Student: What chemical problem does this site pose?

Tutor: It mixes greasy leucines and aromatic rings with charged and polar groups, so a binder must cover the former without stranding the latter. The target is a winged helix-turn-helix transcriptional regulator from a Leptospiraceae bacterium. Nothing here is measured in a lab: structures are computed, and each effect is judged by how a prediction model scores the interface.

Student: These are the sequences.

Target: MGYPTRSQNIQEPYVLQYLSRIHDWQERFVQNAVRKAGYPDLAVSHCEIISFIGNKGPSTAAQIAATILKDRSTVTILVRKLESAGFLRRTPNEADARSTWIVLTADGKRLHRKLLSVFGRLRRTVHNAVPQNDRKILYKSLEALFRNLP

Starting minibinder: DDEVASENETDDEALARVARIGIRRVRRVRARIARAGGGASEELKLRARIFYYIAKILRWLAPSLPASVQ

Predicted structure:
């Protein structure tokens, strides 16, 4: 069903194109904003990790991987970059010796505050593009896709 | 997927709730693909990509919330 060939069902490929274009636009927005803020060496996935830990608090690599939707091996590489750059550090997890807590340093907290501003601008830009009366229907429709496609 | 909208849910609360649902659905579909061990249908793989884009779009728009809501 993912590739309907009938002419009446061509809209499914257009939905993927729009979603991909919006996602790519958001990545470019964040990457450009982070570069302008003085962090040209950070990828968007690094920023996602900083934002997740800043919002949630101390986190394990497994929790990070689950939320940013990356493999554990990829998260290990991303976290090592952030550690070497001085934004993250590890502390013992006394409740579970098999894992460590990953926490923000003082520099990591400063970066997180800048990311809050960047993501806030992103959210306002998208909200200004979608009339307020349409927002609830948009979110409900996306929720329906998540729930109703097997 | 058990999260239910409140009667007075704000747009930000809806966005955050649907973003969390999306993350869980992506993980669920990816687990199905992994269990298939290379035998997953092209339709299921396409569904994983659709859900991924939607979940990522919503996640970045969702307001910051404490760890207790994750």
């Amino acid at each position: 069903m993912g590739y309907p060939t009938r002419s009446q069902n061509i809209q499914e490929p257009y939905v993927l194109q729009y979603l991909s274009r919006i996602h790519d636009w958001q990545e470019r927005f964040v990457q450009n904003a982070v570069r302008k803020a003085g962090y040209p060496d950070l990828a968007v996935s690094h920023c996602e990790i900083i934002s997740f830990i800043g919002n949630k608090g101390p986190s394990t690599a497994a929790q990070i991987a689950a939320t940013i939707l990356k493999d554990r091996s990829t998260v290990t590489i991303l976290v090592r970059k952030l550690e070497s750059a001085g934004f993250l550090r590890r502390t013992p997890n006394e409740a579970d010796a098999r894992s460590t807590w990953i926490v923000l340093t003082a520099d990591g907290k400063r970066l997180h505050r800048k990311l809050l501003s960047v993501f806030g601008r992103l959210r306002r830009t998208v909200h200004n593009a979608v009339p307020q009366n349409d927002r609830k229907i948009l979110y409900k429709s996306l929720e329906a896709l998540f729930r109703n496609l097997p | 997927d058990d999260e239910v909208a409140s009667e007075n849910e704000t747009d930000d609360e809806a966005l955050a709730r649907v973003a969390r649902i999306g993350i869980r659905r992506v993980r669920r579909v990816r687990a199905r693909i992994a269990r298939a061990g290379g035998g997953a249908s092209e339709e299921l793989k396409l569904r994983a990509r659709i859900f991924y884009y939607i979940a990522k779009i919503l996640r970045w728009l969702a307001p910051s919330l404490p760890a207790s809501v994750q």

Tutor: Each round mutates the incumbent, the best binder so far. Three-letter residue names belong to the target unless I say otherwise.

Student: What about isoleucine 54 to tyrosine?

Tutor: This isoleucine, in the binder's second helix, packs against Leu19, Leu142 and Phe146. The mutant ranks far lower. Tyrosine also reaches Val15 and Leu145, but its bulk and hydroxyl probably suit this greasy pocket poorly.

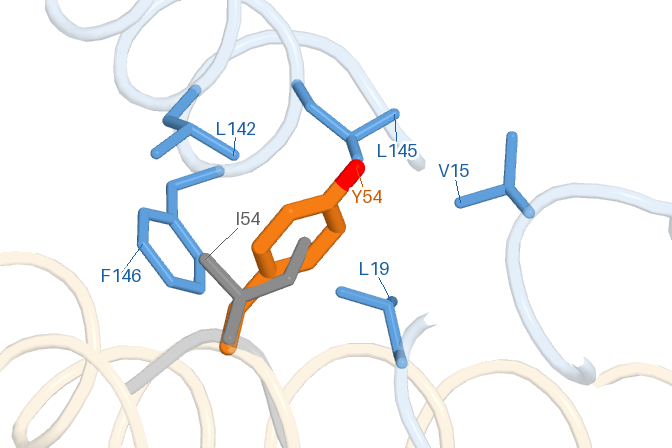
Isoleucine 54 to tyrosine near Leu19, Leu142 and Phe146, with the old side chain gray, the new orange and target residues blue. Throughout, dashed lines are the polar contacts of just the one model drawn; the text follows the consensus of the predictions, so the two can differ.

Student: Glycine 22 to glutamate, with arginine 59 to serine?

Tutor: The first-helix glycine grazes Phe146, and the second-helix arginine grazes Phe52 and Thr67. The pair is far inferior by the score. The model cannot place this binder confidently, so any explanation, such as crowding beside Phe146, is tentative.

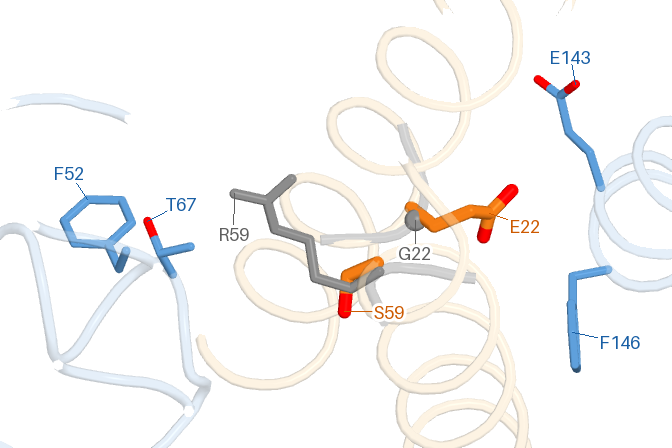
Glycine 22 to glutamate and arginine 59 to serine, with Phe52, Thr67, Glu143 and Phe146.

Student: Isoleucine 54 to methionine, with alanine 62 to lysine?

Tutor: The isoleucine occupies that greasy pocket, while the alanine just brushes Arg123. Computed binding goes down. Methionine adds Leu145, and lysine stays marginal. The pocket may prefer a compact, branched side chain, though lysine could share the blame.

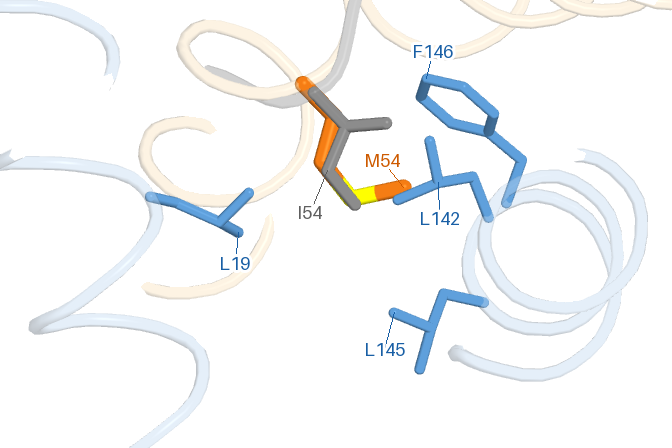
Isoleucine 54 to methionine among Leu19, Leu142, Leu145 and Phe146.

Student: Valine 29 to threonine, with alanine 48 to leucine?

Tutor: They sit in the first and second helices, with no lasting target contact. The pair ranks higher and becomes the incumbent. Neither new residue engages the target either, so the helices may settle differently; the contacts offer no clear explanation.

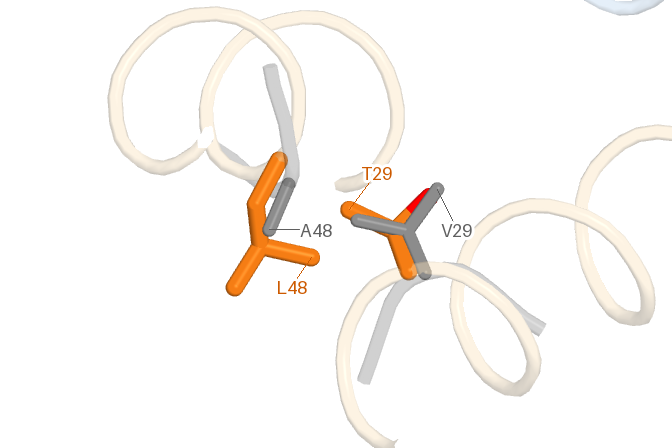
Valine 29 to threonine and alanine 48 to leucine, with no target residue close enough to draw.

Student: Arginine 30 to threonine?

Tutor: This first-helix arginine lies against Leu69 and hydrogen-bonds to its backbone. The rank is about the same, so the incumbent stays. Threonine loses both contacts, suggesting they are dispensable.

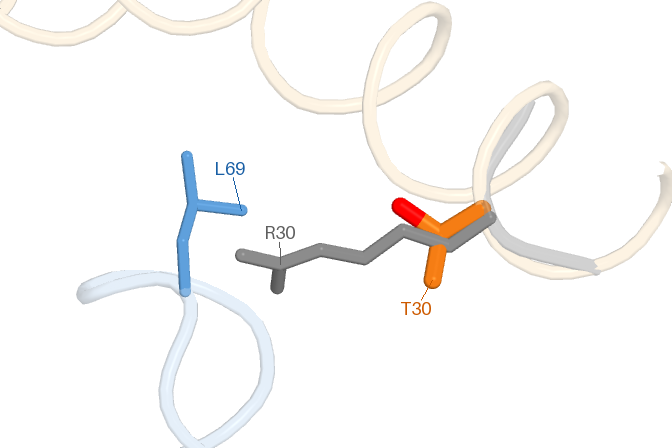
Arginine 30 to threonine beside Leu69.

Student: Tryptophan 60 to glutamine?

Tutor: Late in the second helix, the ring touches Gln26, Val30, Val44, Glu48, Phe119 and Leu122. The mutation is expected to enhance affinity and is carried forward. Glutamine retains Phe119 and hydrogen-bonds to Gln26, Glu27 and Glu48. An amide that both donates and accepts bonds probably serves this polar cluster better than a large ring.

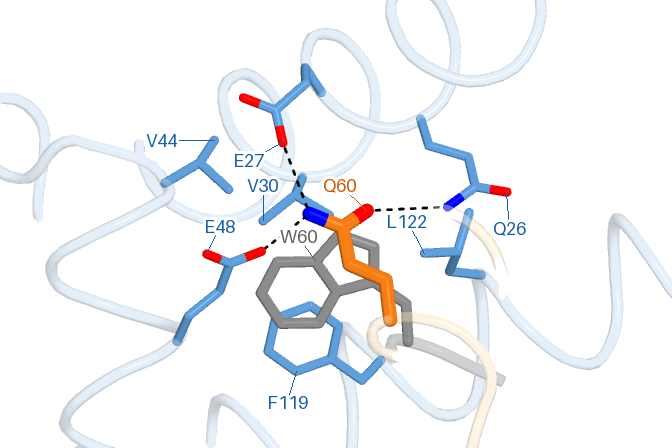
Tryptophan 60 to glutamine, with Gln26, Glu27, Glu48 and Phe119.

Student: Valine 18 to tyrosine, with arginine 49 to phenylalanine?

Tutor: The first-helix valine nestles among Tyr139, Leu142, Glu143 and Phe146. The second-helix arginine pairs with Glu12 and touches Leu16. Computed binding goes down sharply. Tyrosine bonds to Glu143 but loses Leu142 and Phe146, while phenylalanine forfeits the salt bridge. Either loss could matter.

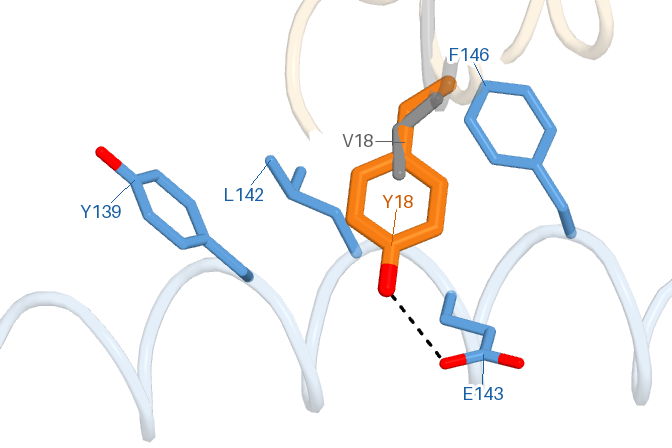
Valine 18 to tyrosine, with Tyr139, Leu142, Glu143 and Phe146.

Student: Valine 18 to methionine, with serine 64 to leucine?

Tutor: The valine sits as before, and the serine, in the binder's tail, touches Asn55. This design is inferior by the score. Leucine adds Leu116, but methionine loses Phe146. Both larger replacements for valine miss that ring, hinting at a tight fit, although neither is tested alone.

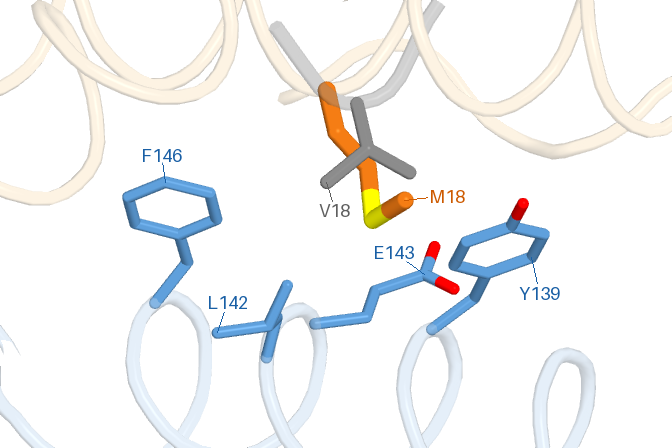
Valine 18 to methionine, with Tyr139, Leu142, Glu143 and Phe146.

Student: Isoleucine 23 to valine, with arginine 27 to asparagine?

Tutor: From the first helix, they rest on Thr67 and Ala66 respectively. Computed binding holds steady, and neither is kept. Valine largely withdraws, while asparagine bonds to the Ala66 backbone. This edge seems tolerant.

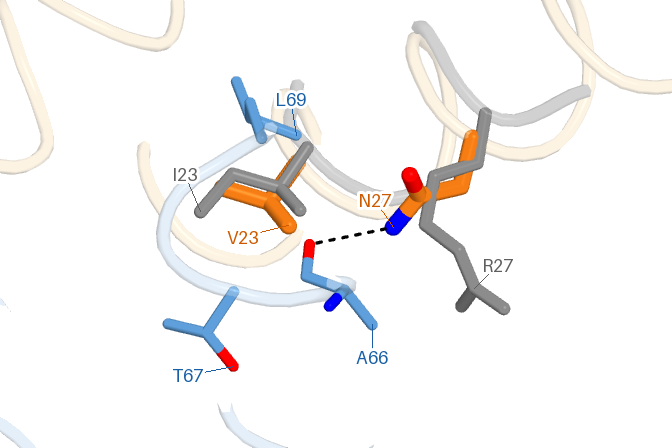
Isoleucine 23 to valine and arginine 27 to asparagine, near Ala66, Thr67 and Leu69.

Student: Leucine 15 to lysine, with phenylalanine 51 to tyrosine?

Tutor: The first-helix leucine meets Tyr139, and the second-helix phenylalanine meets Phe146 and Leu149. Together the mutations are expected to reduce affinity greatly. Lysine leaves Tyr139, while tyrosine keeps its packing and bonds to the Pro150 backbone. Added polarity at either greasy patch may be responsible.

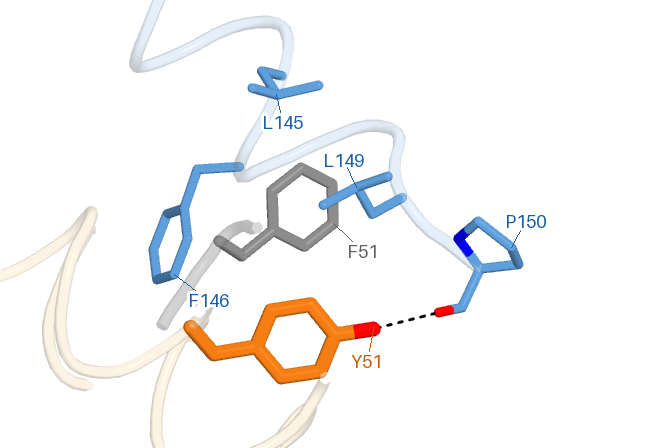
Phenylalanine 51 to tyrosine, with Phe146, Leu149 and Pro150.

Student: Aspartate 11 to glutamate, with arginine 59 to glutamine?

Tutor: The first-helix aspartate only skims Gln132, Arg135, Lys136 and Tyr139. The arginine now pairs with Glu48 and both packs and bonds at Thr67 and Ile68. The result is superior by the score and becomes the incumbent. Glutamate packs against Arg135 and Lys136 and forms a salt bridge with Arg135; glutamine keeps only the Thr67 backbone bond. The acid's longer reach plausibly helps, but the credit cannot be divided.

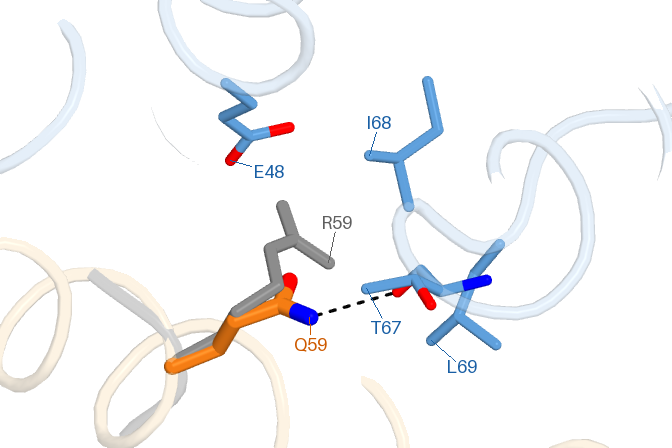
Arginine 59 to glutamine, with Glu48, Thr67 and Ile68.

Student: Phenylalanine 51 to histidine, with leucine 58 to valine?

Tutor: The phenylalanine covers Phe146 and Leu149, and the second-helix leucine touches Tyr139 and Leu142. The pair ranks lower. Histidine keeps both partners and bonds to the Leu149 backbone, but valine scarcely reaches Leu142. Thinner hydrophobic cover is a likely cost.

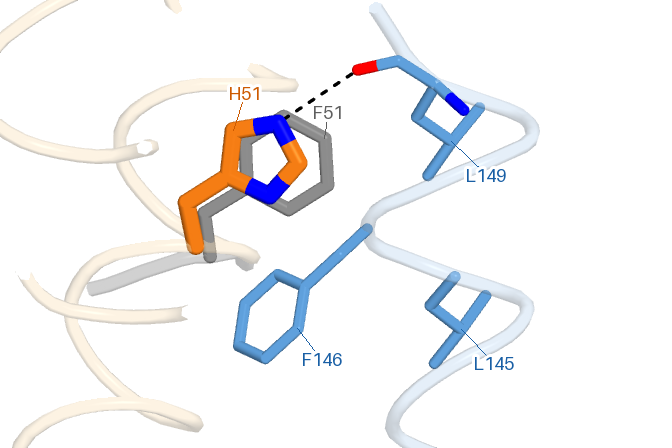
Phenylalanine 51 to histidine, with Leu145, Phe146 and Leu149.

Student: Glutamate 3 to alanine, with glycine 22 to isoleucine?

Tutor: The glutamate, in the binder's opening loop, makes a backbone hydrogen bond with Arg147; the glycine lies just off Phe146. Computed binding goes down steeply. The bond disappears, and isoleucine presses on Phe146 while the binder's Val18 loses Leu142 and Phe146. A side chain here may wedge the helix away, though neither glycine replacement is isolated.

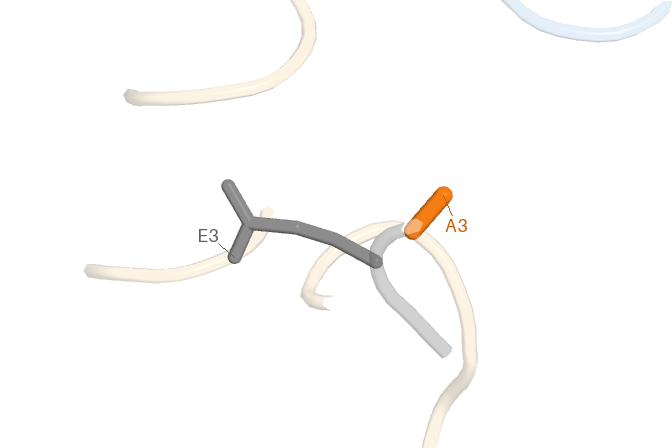
Glutamate 3 to alanine, with no target residue near enough to draw.

Student: Alanine 5 to arginine, with glutamate 11 to isoleucine?

Tutor: The loop alanine has no regular partner, and the glutamate engages Arg135 and Lys136. The mutations are expected to reduce affinity. Arginine approaches the similarly charged Lys140, and isoleucine adds Tyr139 but cannot keep the salt bridge. Both changes probably clash with this basic surface's preference for negative charge.

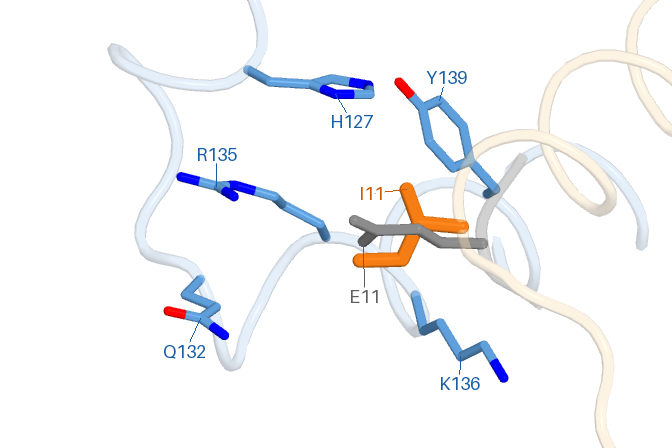
Glutamate 11 to isoleucine, with Arg135, Lys136 and Tyr139.

Student: Leucine 15 to valine, with glutamate 43 to lysine?

Tutor: The leucine leans on Tyr139, while the second-helix glutamate makes no consistent target contact. The design ranks level with the incumbent, which remains. Valine still touches Tyr139 and lysine finds no partner, so a smaller hydrophobe apparently suffices.

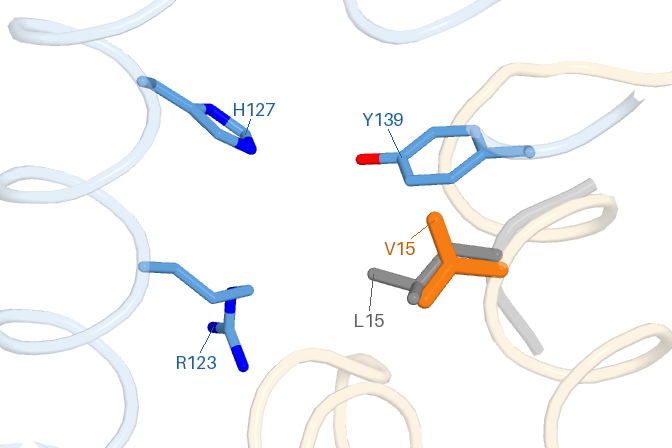
Leucine 15 to valine, with Arg123, His127 and Tyr139.

Student: Leucine 58 to alanine?

Tutor: That leucine spans Tyr139 and Leu142. The mutant is inferior by the score. Alanine reaches neither, and since it is the only mutation, leucine's length seems to matter, consistent with the earlier valine.

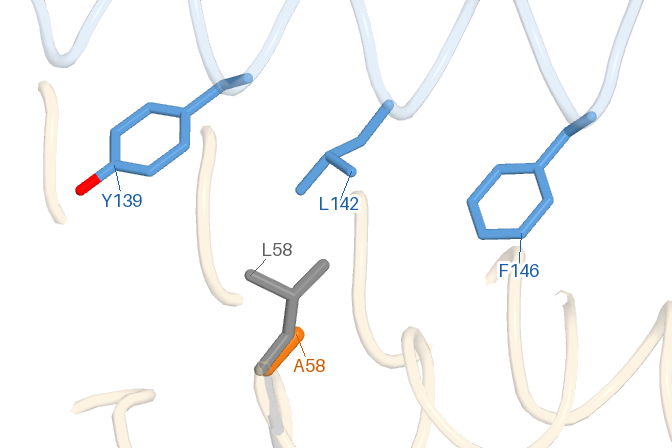
Leucine 58 to alanine, with Tyr139, Leu142 and Phe146.

Student: Arginine 27 to glutamine, with arginine 47 to proline?

Tutor: The first now lies along Ala66 and Leu69; the second, in the second helix, touches Pro150 and bonds to its backbone. Computed binding is essentially unchanged, and neither is adopted. Glutamine bonds to the Ala66 backbone, and proline hardly meets Pro150. These arginines appear replaceable.

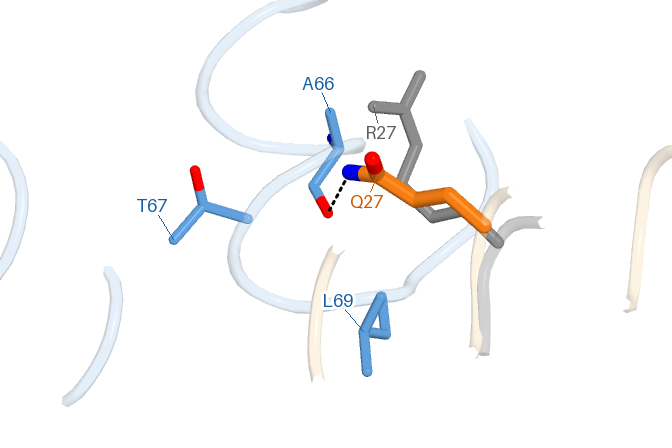
Arginine 27 to glutamine, with Ala66, Thr67 and Leu69.

Student: Valine 26 to phenylalanine?

Tutor: This first-helix valine sits against Leu69. The mutant ranks lower. Phenylalanine still touches Leu69, but the binder's Arg25 loses its bonds to the Leu149 and Pro150 backbones, suggesting the ring shifts the helix.

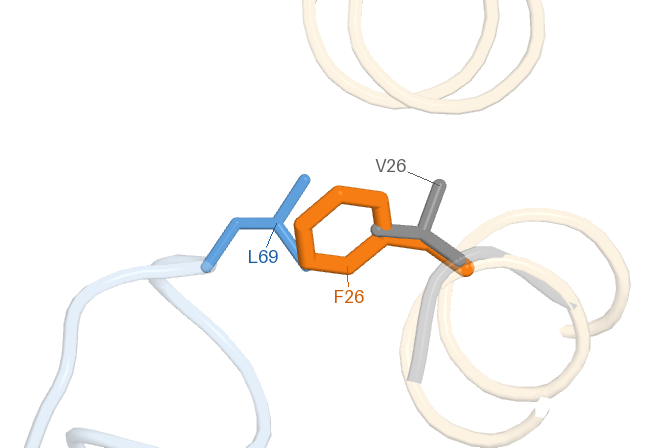
Valine 26 to phenylalanine beside Leu69.

Student: Which design is best overall?

Tutor: The one carrying valine 29 to threonine, alanine 48 to leucine, tryptophan 60 to glutamine, aspartate 11 to glutamate and arginine 59 to glutamine. It ranks far higher than the start, and its predicted interface is confident.

Final design: DDEVASENETEDEALARVARIGIRRVRRTRARIARAGGGASEELKLRLRIFYYIAKILQQLAPSLPASVQ

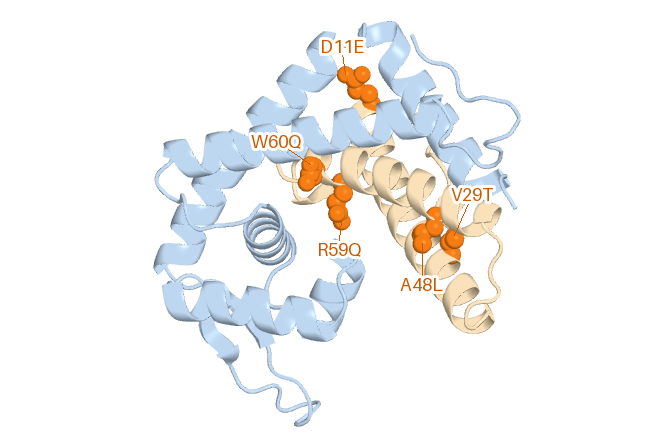
The final complex, with the target pale blue, the binder pale orange and side chains that differ from the start as orange spheres.

Student: So what does this target want from a binder?

Tutor: The predictions favor closely fitted hydrophobes against Leu19, Tyr139, Leu142, Phe146 and Leu149. On the binder, that means Ile54 and Leu58 and, judging from paired mutations, Val18, Phe51 and leucine or valine at 15. Binder position 26 suits valine, and 22 probably needs to remain glycine.

The polar regions favor matched partners: the binder's Gln60 facing Gln26, Glu27 and Glu48, and probably its Glu11 reaching Arg135. The binder's Thr29, Leu48 and Gln59 are supported only in pairs, while its positions 23, 27, 30, 43 and 47 look tolerant.

The predictions argue against large rings at binder positions 18, 26, 54 and 60, shortening 58, adding polarity to the greasy contacts and placing positive charge near Lys140. An extra contact or hydrogen bond alone does not promise better computed binding.